The starting design is a 67-residue minibinder, modelled lying edge to edge with a strand of its target, the flagellar protein FlhE from Pseudoalteromonas luteoviolacea.

Target sequence: MTIKVSTYLSAIVTSSVLFAGAANAQLGALPSINGVQAPFKSEVIEEQAAEPINISGGAYASNGNAPSLYNTGRYSFLNLPVVGAVSSSAKITVVNYYYNYSYLPSGMRAYLCWNSTSTCADVTGRRSGRLEQFRNKAANKPFFFAFGVAGNGSALSPPAYGGNSQVIVNYSF

Starting design: DVEVNVFFDPSEEEAIRLAELALKKLRERGVDIKEDDDIILTIFIDANGNLRFTAKHRGRYYNMLLQ

A model of the two together, with the target as the first chain:
């Protein structure tokens, strides 16, 4: 049996994270970034095996490359679909996240959203964190990041280049 | 073939050891893994600090503590 390994760095340590109240803010709708914005609706659908697993709880990890940001005044999104067969009765207990950019431009905004743009946590300026405000939401619904820079469409110089970003979702029954 | 995705940064030797442990745990649960089967393992530390893996084998998913 041949084993082929890929590793995904998780840069948990890099910042002196000042724990601001915004990181623990209530969930809310994704705010406008330029006064006019189209909502994003994620419809990432992945085939799932039918085999449920089950004990008293579980977790999944989902990742992707954050979209590079070239201009102000709009959101770009990273879909983070559910991985594995997660029961419809599973409820989130806690979420860890990490997002990766070459730098965070002035006016950068970052949100981690559950299921839709109406249910988002503000993670601006915090590249990684542990979030409890999604507790009791269904664990079989996907997350996504929304990233943007406040402004009216001006080019970023340099662009903010996105990298591997992730959520880890714990759940129980 | 066994595809192993690790969401932290072990040495390659340690990653292989963890993958072999995951396969052992699947077999202990009665999963019939043949020499030429394709398996996708994802090994990660969950939000409570527990080492865990998910596996896809023959269209089925497994999710277990690794230790």
């Amino acid at each position: 049996m041949t084993i082929k390994v890929s590793t995904y760095l998780s840069a948990i340590v890099t910042s002196s994270v000042l724990f601001a109240g915004a990181a623990n803010a209530q969930l809310g709708a994704l705010p406008s970034i330029n006064g006019v914005q189209a909502p994003f609706k994620s419809e990432v659908i992945e085939e799932q095996a039918a085999e449920p697993i089950n004990i008293s709880g579980g977790a999944y990890a989902s990742n992707g490359n954050a979209p590079s940001l070239y201009n102000t005044g709009r959101y770009s999104f990273l879909n983070l679909p559910v991985v594995g067969a997660v029961s419809s009765s599973a409820k989130i207990t806690v979420v860890n996240y990490y997002y990766n950019y070459s730098y965070l431009p002035s006016g950068m905004r970052a949100y981690l959203c559950w299921n839709s743009t109406s249910t988002c946590a503000d993670v601006t300026g915090r590249r990684s964190g542990r979030l409890e405000q999604f507790r009791n939401k269904a664990a079989n619904k996907p997350f996504f990041f929304a990233f943007g820079v406040a402004g009216n469409g001006s080019a970023l110089s340099p662009p903010a280049y996105g990298g591997n970003s992730q959520v880890i979702v714990n759940y129980s029954f | 073939d066994v595809e192993v995705n690790v969401f932290f940064d072990p040495s390659e030797e340690e990653a292989i050891r963890l993958a072999e442990l995951a396969l052992k745990k699947l077999r202990e649960r009665g999963v019939d893994i043949k020499e030429d089967d394709d398996i996708i393992l994802t090994i990660f530390i969950d939000a409570n600090g527990n080492l865990r893996f998910t596996a896809k084998h023959r269209g089925r998913y497994y999710n277990m503590l690794l230790q």

The binder's first strand pairs with the target's N-terminal strand, V2, V4 and V6 making backbone hydrogen bonds along target residues T2 to Y8. Binder residues F7 and F44 rest against the target's sheet around A61, while D46 and N63 hydrogen-bond to target N170 and Y171.

All structures and outcomes here are computed, and none has been confirmed by experiment. Each variant is built on the incumbent, the best design so far, and compared with it. Residues belong to the binder unless marked as the target's.

Problem. V6, in the first strand, pairs with target S6 and Y8 and contacts target T7. D46, in the second strand, hydrogen-bonds to target N170. What does V6M/D46L do to predicted binding?

Solution. Binding is predicted to fall, and no reliable complex emerges. Leucine cannot make aspartate's side-chain hydrogen bond, and methionine favors strands less than valine does, so either could be responsible.

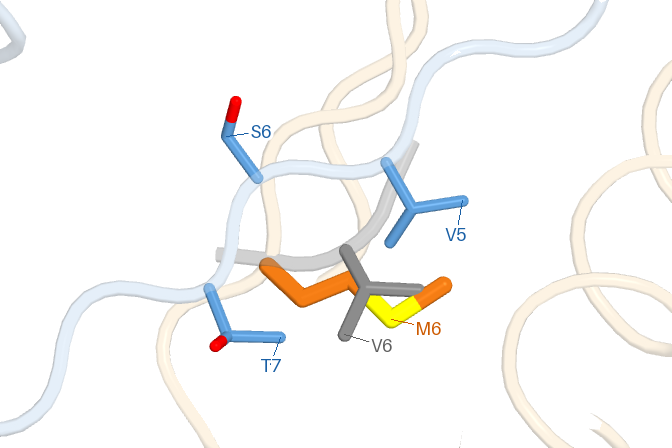
V6M near target V5, S6 and T7, with the old side chain gray, the new one orange and target residues blue. The close-ups each come from a single predicted structure, whose polar contacts are dashed; the discussion ignores those that don't recur across predictions.

Problem. E3, in the first strand, grazes target K4, while F44, in the second, lies against target A59, Y60, A61 and I168. Does E3R/F44V weaken predicted binding?

Solution. Yes, and the binder's placement becomes uncertain. Valine may be too small to cover that nonpolar patch, or arginine may repel target K4.

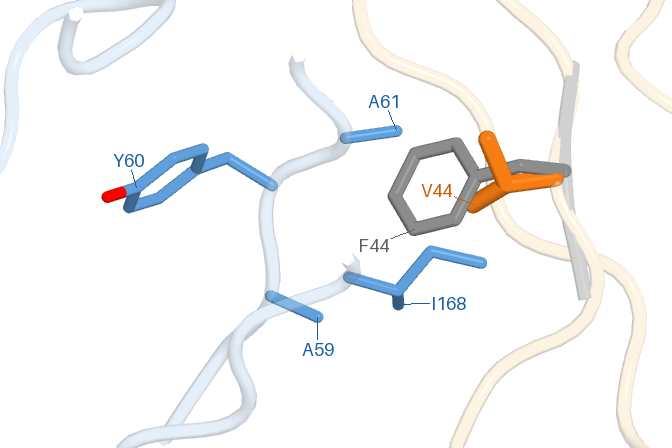
F44V laid onto the earlier design's pose, with target A59, Y60, A61 and I168.

Problem. Near the start of the first strand, V2 contacts target M1 and I3 and pairs with target T2 and K4. Would V2F be expected to outcompete the incumbent?

Solution. Plausibly not; they look evenly matched. Phenylalanine keeps the same partners, suggesting room for a larger nonpolar group but little reward for it. Elsewhere N5 gains a hydrogen bond to target Y8, while A47 loses one to target R130.

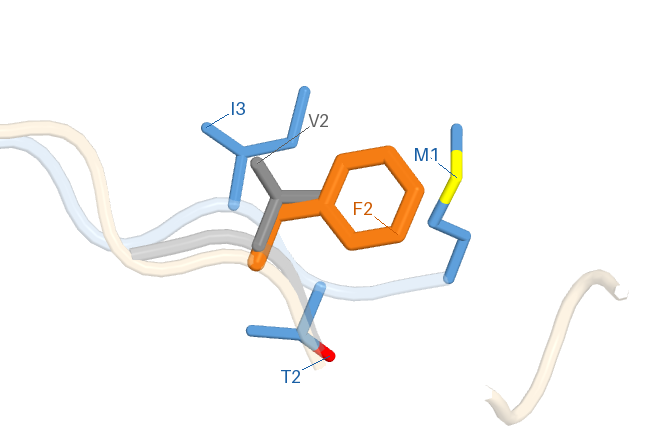
V2F with target M1, T2 and I3, the old binder laid onto the new pose.

Problem. V6 sits against target T7, and loop residue E35 contacts target M1 and hydrogen-bonds to its backbone. How does V6I/E35D affect predicted binding?

Solution. It is essentially unaltered. I6 preserves the strand pairing and leans on target V5 instead of T7, while the shorter D35 only brushes target M1. Both changes may be neutral, or they may cancel.

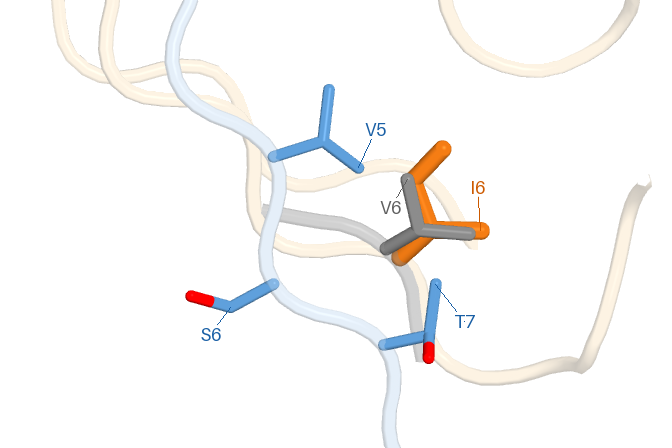
V6I beside target V5, S6 and T7.

Problem. D9, in the loop after the first strand, has only faint contact with target T7, the residue V6 rests on. Is V6I/D9Q expected to weaken binding?

Solution. No, it is predicted to strengthen it, and this variant becomes the incumbent. I6 contacts both target V5 and T7, and Q9 hydrogen-bonds to the backbone of target Y8. Glutamine's extra reach and its ability to donate hydrogen bonds may help, although neither change is tested alone.

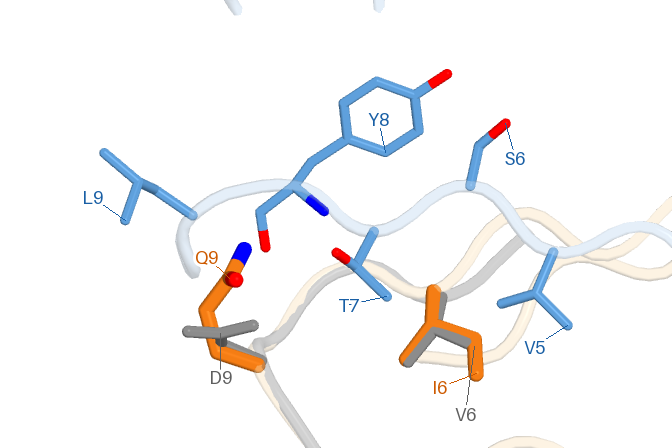
V6I and D9Q along target V5, S6, T7, Y8 and L9.

Problem. V2 rests on target M1 and I3, and F7, just past the first strand, contacts target Y8, A61, S62, N63 and Q166. Would V2D/F7T outcompete the incumbent in the prediction?

Solution. No, plausibly it would lose. Neither new residue holds a steady contact, and the binder shifts: V4 loses its strand pairing, while E35, D37 and D38 bond to the target's N-terminal tip. Replacing both nonpolar side chains with small polar ones probably loosens the original arrangement.

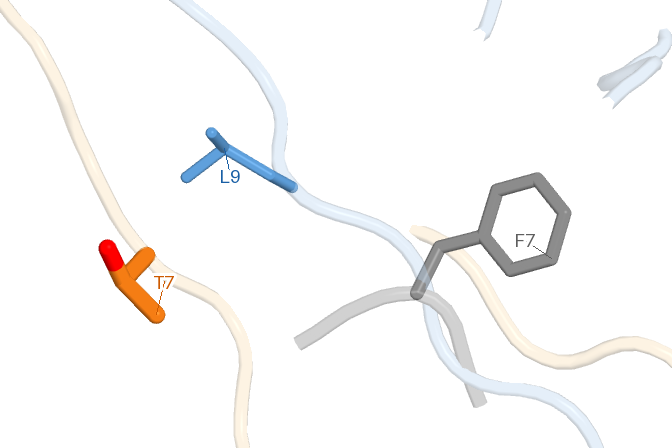
F7T with target L9, the old binder laid onto the new pose.

Problem. Midway along the first strand, V4 pairs with target K4 and S6 and touches target V5. What is the predicted consequence of V4A?

Solution. Binding looks unaltered. Alanine keeps the backbone hydrogen bonds but gives up the contact with target V5, and D46 also loses some packing. This position seems to contribute mainly through its backbone.

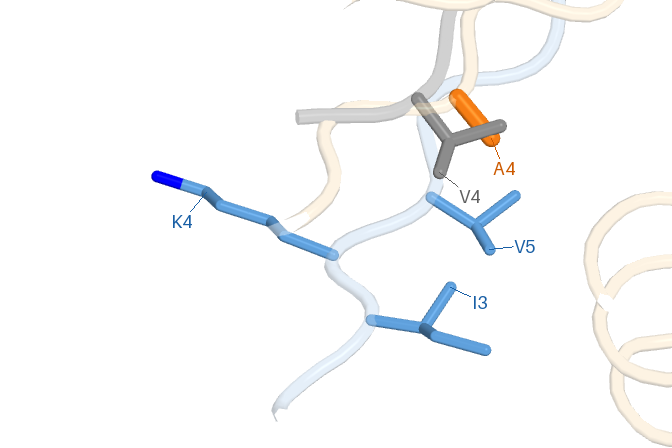
V4A opposite target I3, K4 and V5.

Problem. D1, at the binder's tip, skims target T2, and loop residue K34 skims target M1. Does D1R/K34R weaken binding in the model?

Solution. No, binding looks unaffected. R34 remains peripheral, R1 brings its positive charge near that of target K4, and R52 loses contact with target G58. Solvent may screen the repulsion at this chain end.

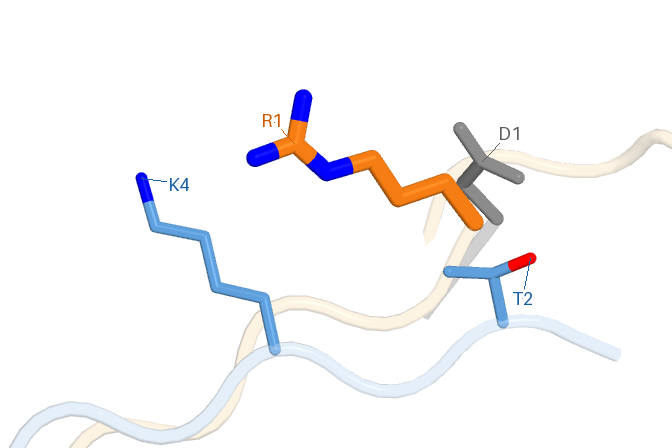
D1R near target T2 and K4.

Problem. D1 makes only that marginal contact with target T2, and R52, in the third strand, lies against target G58. Would D1Y/R52Y be expected to outcompete the incumbent?

Solution. Yes, plausibly it would, and it takes over. Y1 settles against target T2 and K4, Y52 covers target G58, and D46 hydrogen-bonds to target N170. Flat rings can lie well along a lysine chain or over a glycine, so either tyrosine could supply the gain.

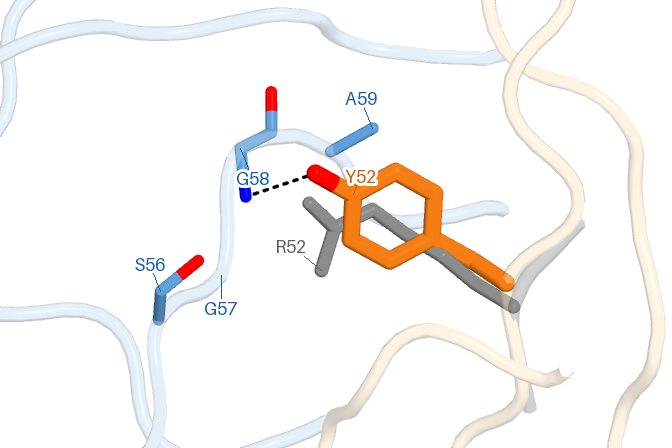
R52Y beside target S56, G57, G58 and A59.

Problem. In the loop after the first strand, Q9 hydrogen-bonds to target T7 and the backbone of target Y8, and P10 contacts target T7. What follows for predicted binding from Q9P/P10A?

Solution. It is reduced. Both new residues merely brush target T7, and I6 loses target V5, although I16 and A19 gain contact with target I3. Proline has no hydrogen-bond donor to replace glutamine's, and moving the proline may also reshape the loop.

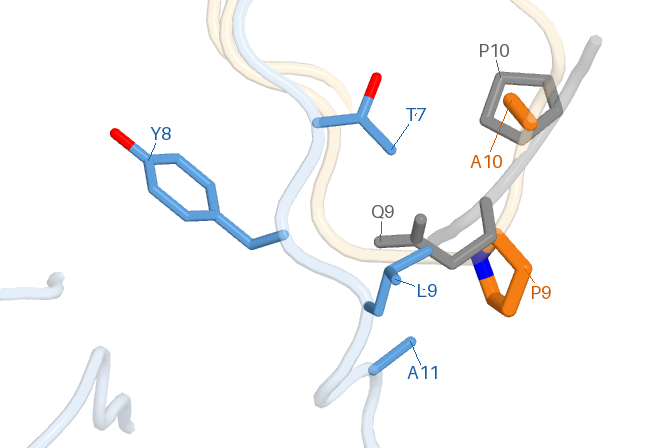
Q9P and P10A near target T7, Y8, L9 and A11.

Problem. The ring of F7 sits among target Y8, A61, S62, N63 and Q166. Is F7Y, which adds a hydroxyl, predicted to weaken binding?

Solution. Yes, it is. Yet Y7 hydrogen-bonds to target N63 and reaches target I168, and R29 gains contact with target I53, so the contacts do not explain the loss. Perhaps stripping water from the hydroxyl costs more than its bonds repay.

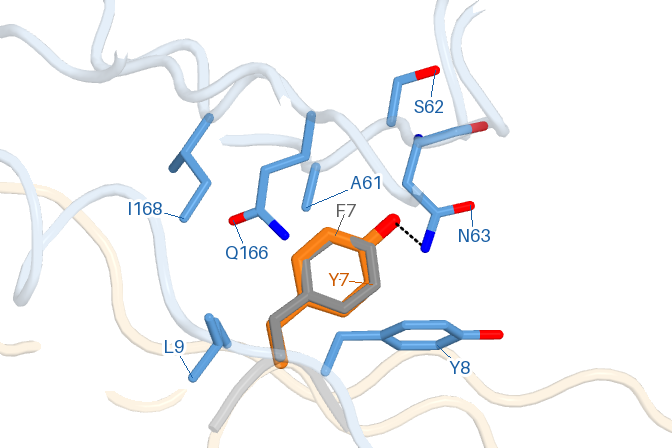
F7Y among target Y8, L9, A61, S62, N63, Q166 and I168.

Problem. The binder's own N63, in the fourth strand, hydrogen-bonds to the backbone of target A59. Would N63I outcompete the incumbent, as modelled?

Solution. No, it would plausibly fall behind. Isoleucine only grazes target I53, N54, A59 and Y171, and Q9 loses its bond to target T7. The site seems to want a polar partner for the target's backbone, and little packing is gained in exchange.

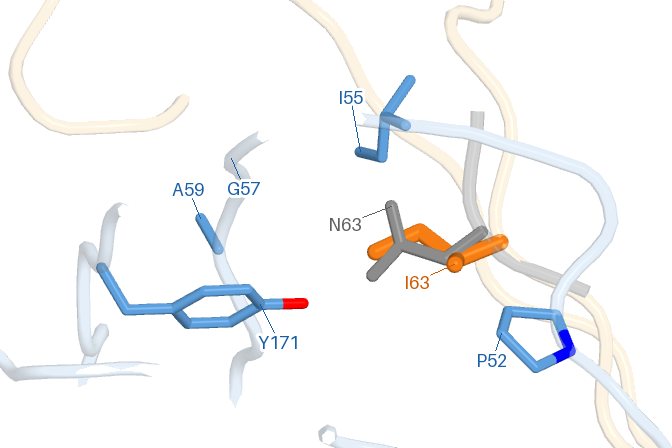
N63I with target P52, I55, G57, A59 and Y171.

Problem. F7 contacts the area around target Y8 and Q166, and F44 covers target A59 to A61 and I168. What does F7Q/F44L mean for predicted binding?

Solution. It is greatly reduced, with no dependable placement of the binder. Glutamine makes position 7 polar and leucine offers less surface at 44. Both probably erode nonpolar packing, but their shares cannot be separated.

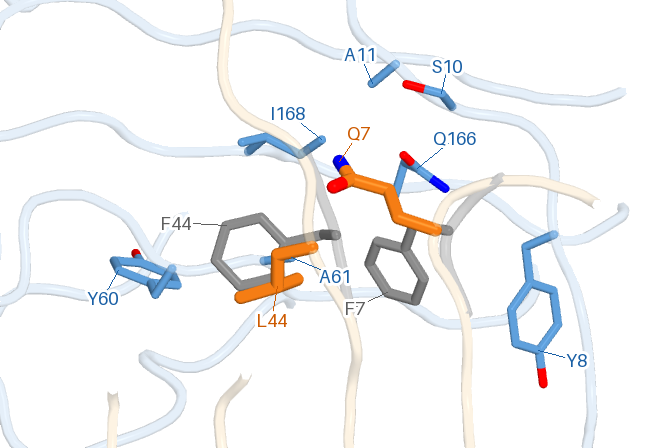
F7Q and F44L laid onto the earlier design's pose, with target Y8, S10, A11, Y60, A61, Q166 and I168.

Problem. Loop residue N48 lightly touches target N170, and T54, in the third strand, just reaches target V83. Does N48S/T54M weaken predicted binding?

Solution. Yes, it does. S48 stays marginal, M54 extends to target Y60, A61 and V83, and F7 loses target S62. The added contacts do not account for the decline, though methionine might crowd its neighbors.

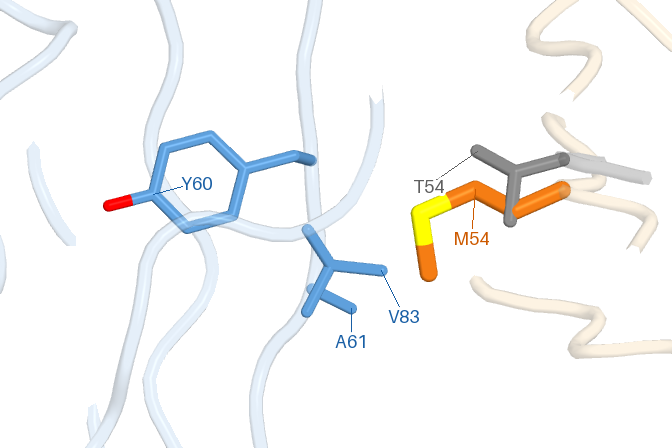
T54M with target Y60, A61 and V83.

Problem. Loop residue F8 makes a backbone hydrogen bond with target Y8, and E20, in the helix, skims target I3. Would F8Q/E20R be expected to outcompete the incumbent?

Solution. No, it would plausibly lose by a wide margin, and the model cannot place it with confidence. Glutamine could make the same backbone bond, so the contacts offer little explanation. One possibility is that the old side chains support the binder's own fold.

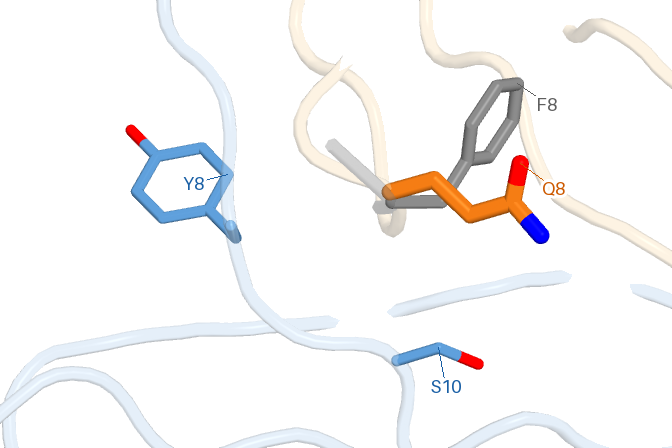
F8Q laid onto the earlier design's pose, with target Y8 and S10.

Problem. I45, in the second strand, brushes target I12 and I168, and Y61, in the fourth, contacts target E47 and G84. How does predicted binding respond to I45Y/Y61H?

Solution. It is enhanced, making this the incumbent. Y45 remains marginal, H61 fits against target I45, G84 and A85, and T54 now contacts target V83 and G84. The smaller ring may let the binder sit closer to this loop, though I45Y could also contribute.

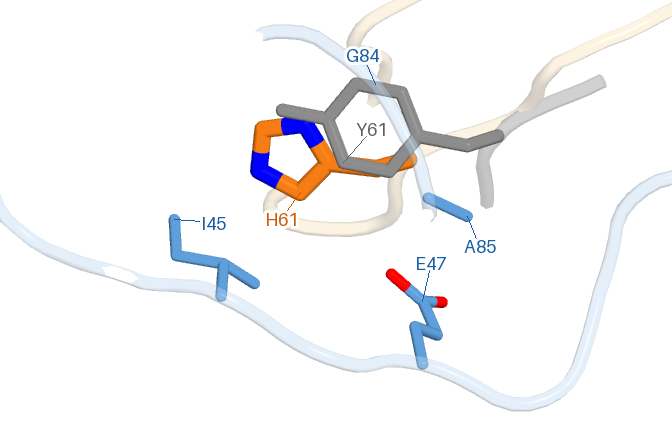
Y61H with target I45, E47, G84 and A85.

Problem. N5, in the first strand, rests on target Y8, and Y62, in the fourth, grazes target G84 and A85. Is N5K/Y62P predicted to weaken binding?

Solution. Yes, severely, and no trustworthy complex forms. Proline lacks the backbone NH used in sheet pairing and may disrupt the fourth strand, but the lysine cannot be ruled out.

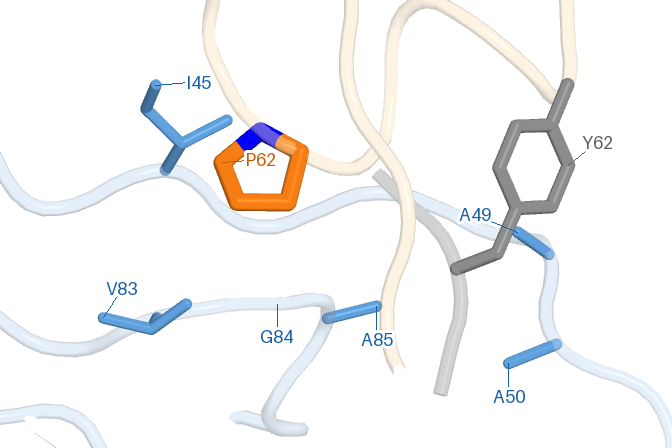
Y62P laid onto the earlier design's pose, with target I45, A49, A50, V83, G84 and A85.

Problem. F7 still lies among target Y8, A61, S62, N63 and Q166. Would F7M outcompete the incumbent in the prediction?

Solution. Yes, plausibly it would, and it is carried forward. M7 retains target Y8, N63 and Q166 and adds a backbone hydrogen bond with target S10, while M64 gains contact with target I53. A flexible nonpolar chain may fill the site while letting the backbone pair further along the target.

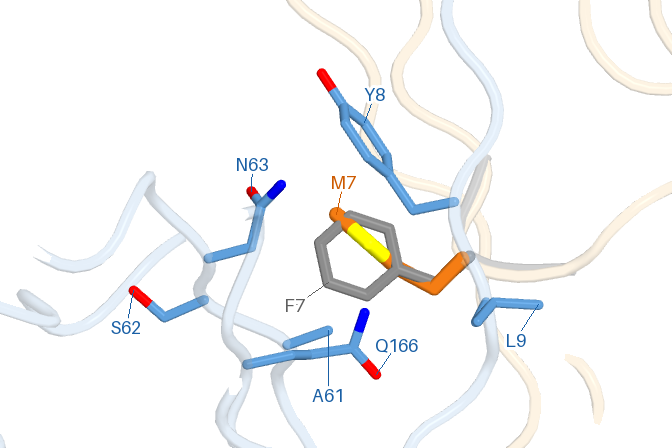
F7M among target Y8, L9, A61, S62, N63 and Q166.

Problem. Q9 hydrogen-bonds to target T7 and the backbone of target Y8, while Y62 now lies against target I53. What is the predicted effect of Q9K/Y62R?

Solution. Binding is sharply reduced. K9 bonds to the backbone of target T7 and contacts target T7 to L9, but R62 leaves target I53 and only skims target E51. A15 also loses target V5, and N63 loses packing against target A85. Losing either glutamine's bonding pattern or tyrosine's packing could explain the drop.

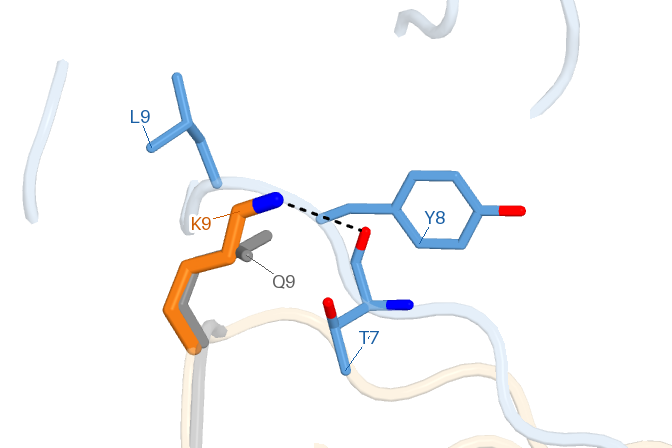
Q9K beside target T7, Y8 and L9.

The best design overall is the F7M variant, which carries D1Y/V6I/F7M/D9Q/I45Y/R52Y/Y61H. Its interface is modelled with confidence, and it is predicted to bind far better than the start.

Final design: YVEVNIMFQPSEEEAIRLAELALKKLRERGVDIKEDDDIILTIFYDANGNLYFTAKHRGRHYNMLLQ

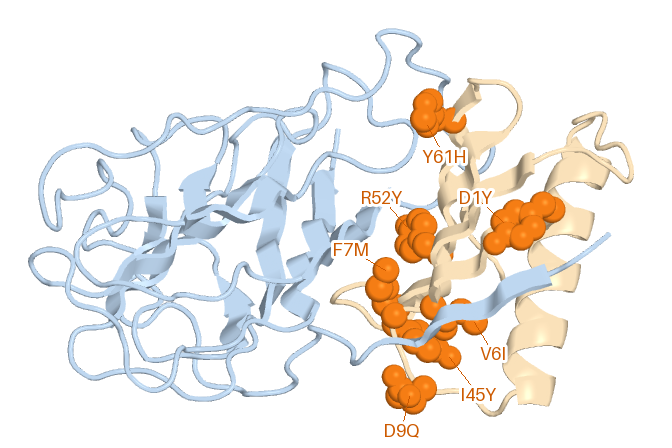
The whole final complex, target pale blue and binder pale orange, with side chains that differ from the start as orange spheres.

The predictions favor a binder that pairs its backbone along target T2 to S10. Valine or phenylalanine serves at position 2, valine or alanine at 4, and a branched nonpolar residue suits 6. Position 7 does best with methionine, ahead of phenylalanine and then tyrosine, and glutamine at 9 supplies hydrogen bonds to target T7 and Y8.

On the target's sheet, the favored design keeps the aromatic F44 over target A59 to A61 and I168, D46 bonded to target N170, and a polar N63 facing the target's backbone and Y171. Around these, it places tyrosines at 1, 52 and 62 and histidine at 61, though the support for each comes from paired changes.

The clearest changes to avoid are a hydroxyl on the ring at 7 and isoleucine at 63. Paired variants also argue, less certainly, against small or polar residues at 7, shrinking F44, replacing F8, Q9 or Y62, and putting proline in a strand. Extra contacts alone do not ensure stronger predicted binding.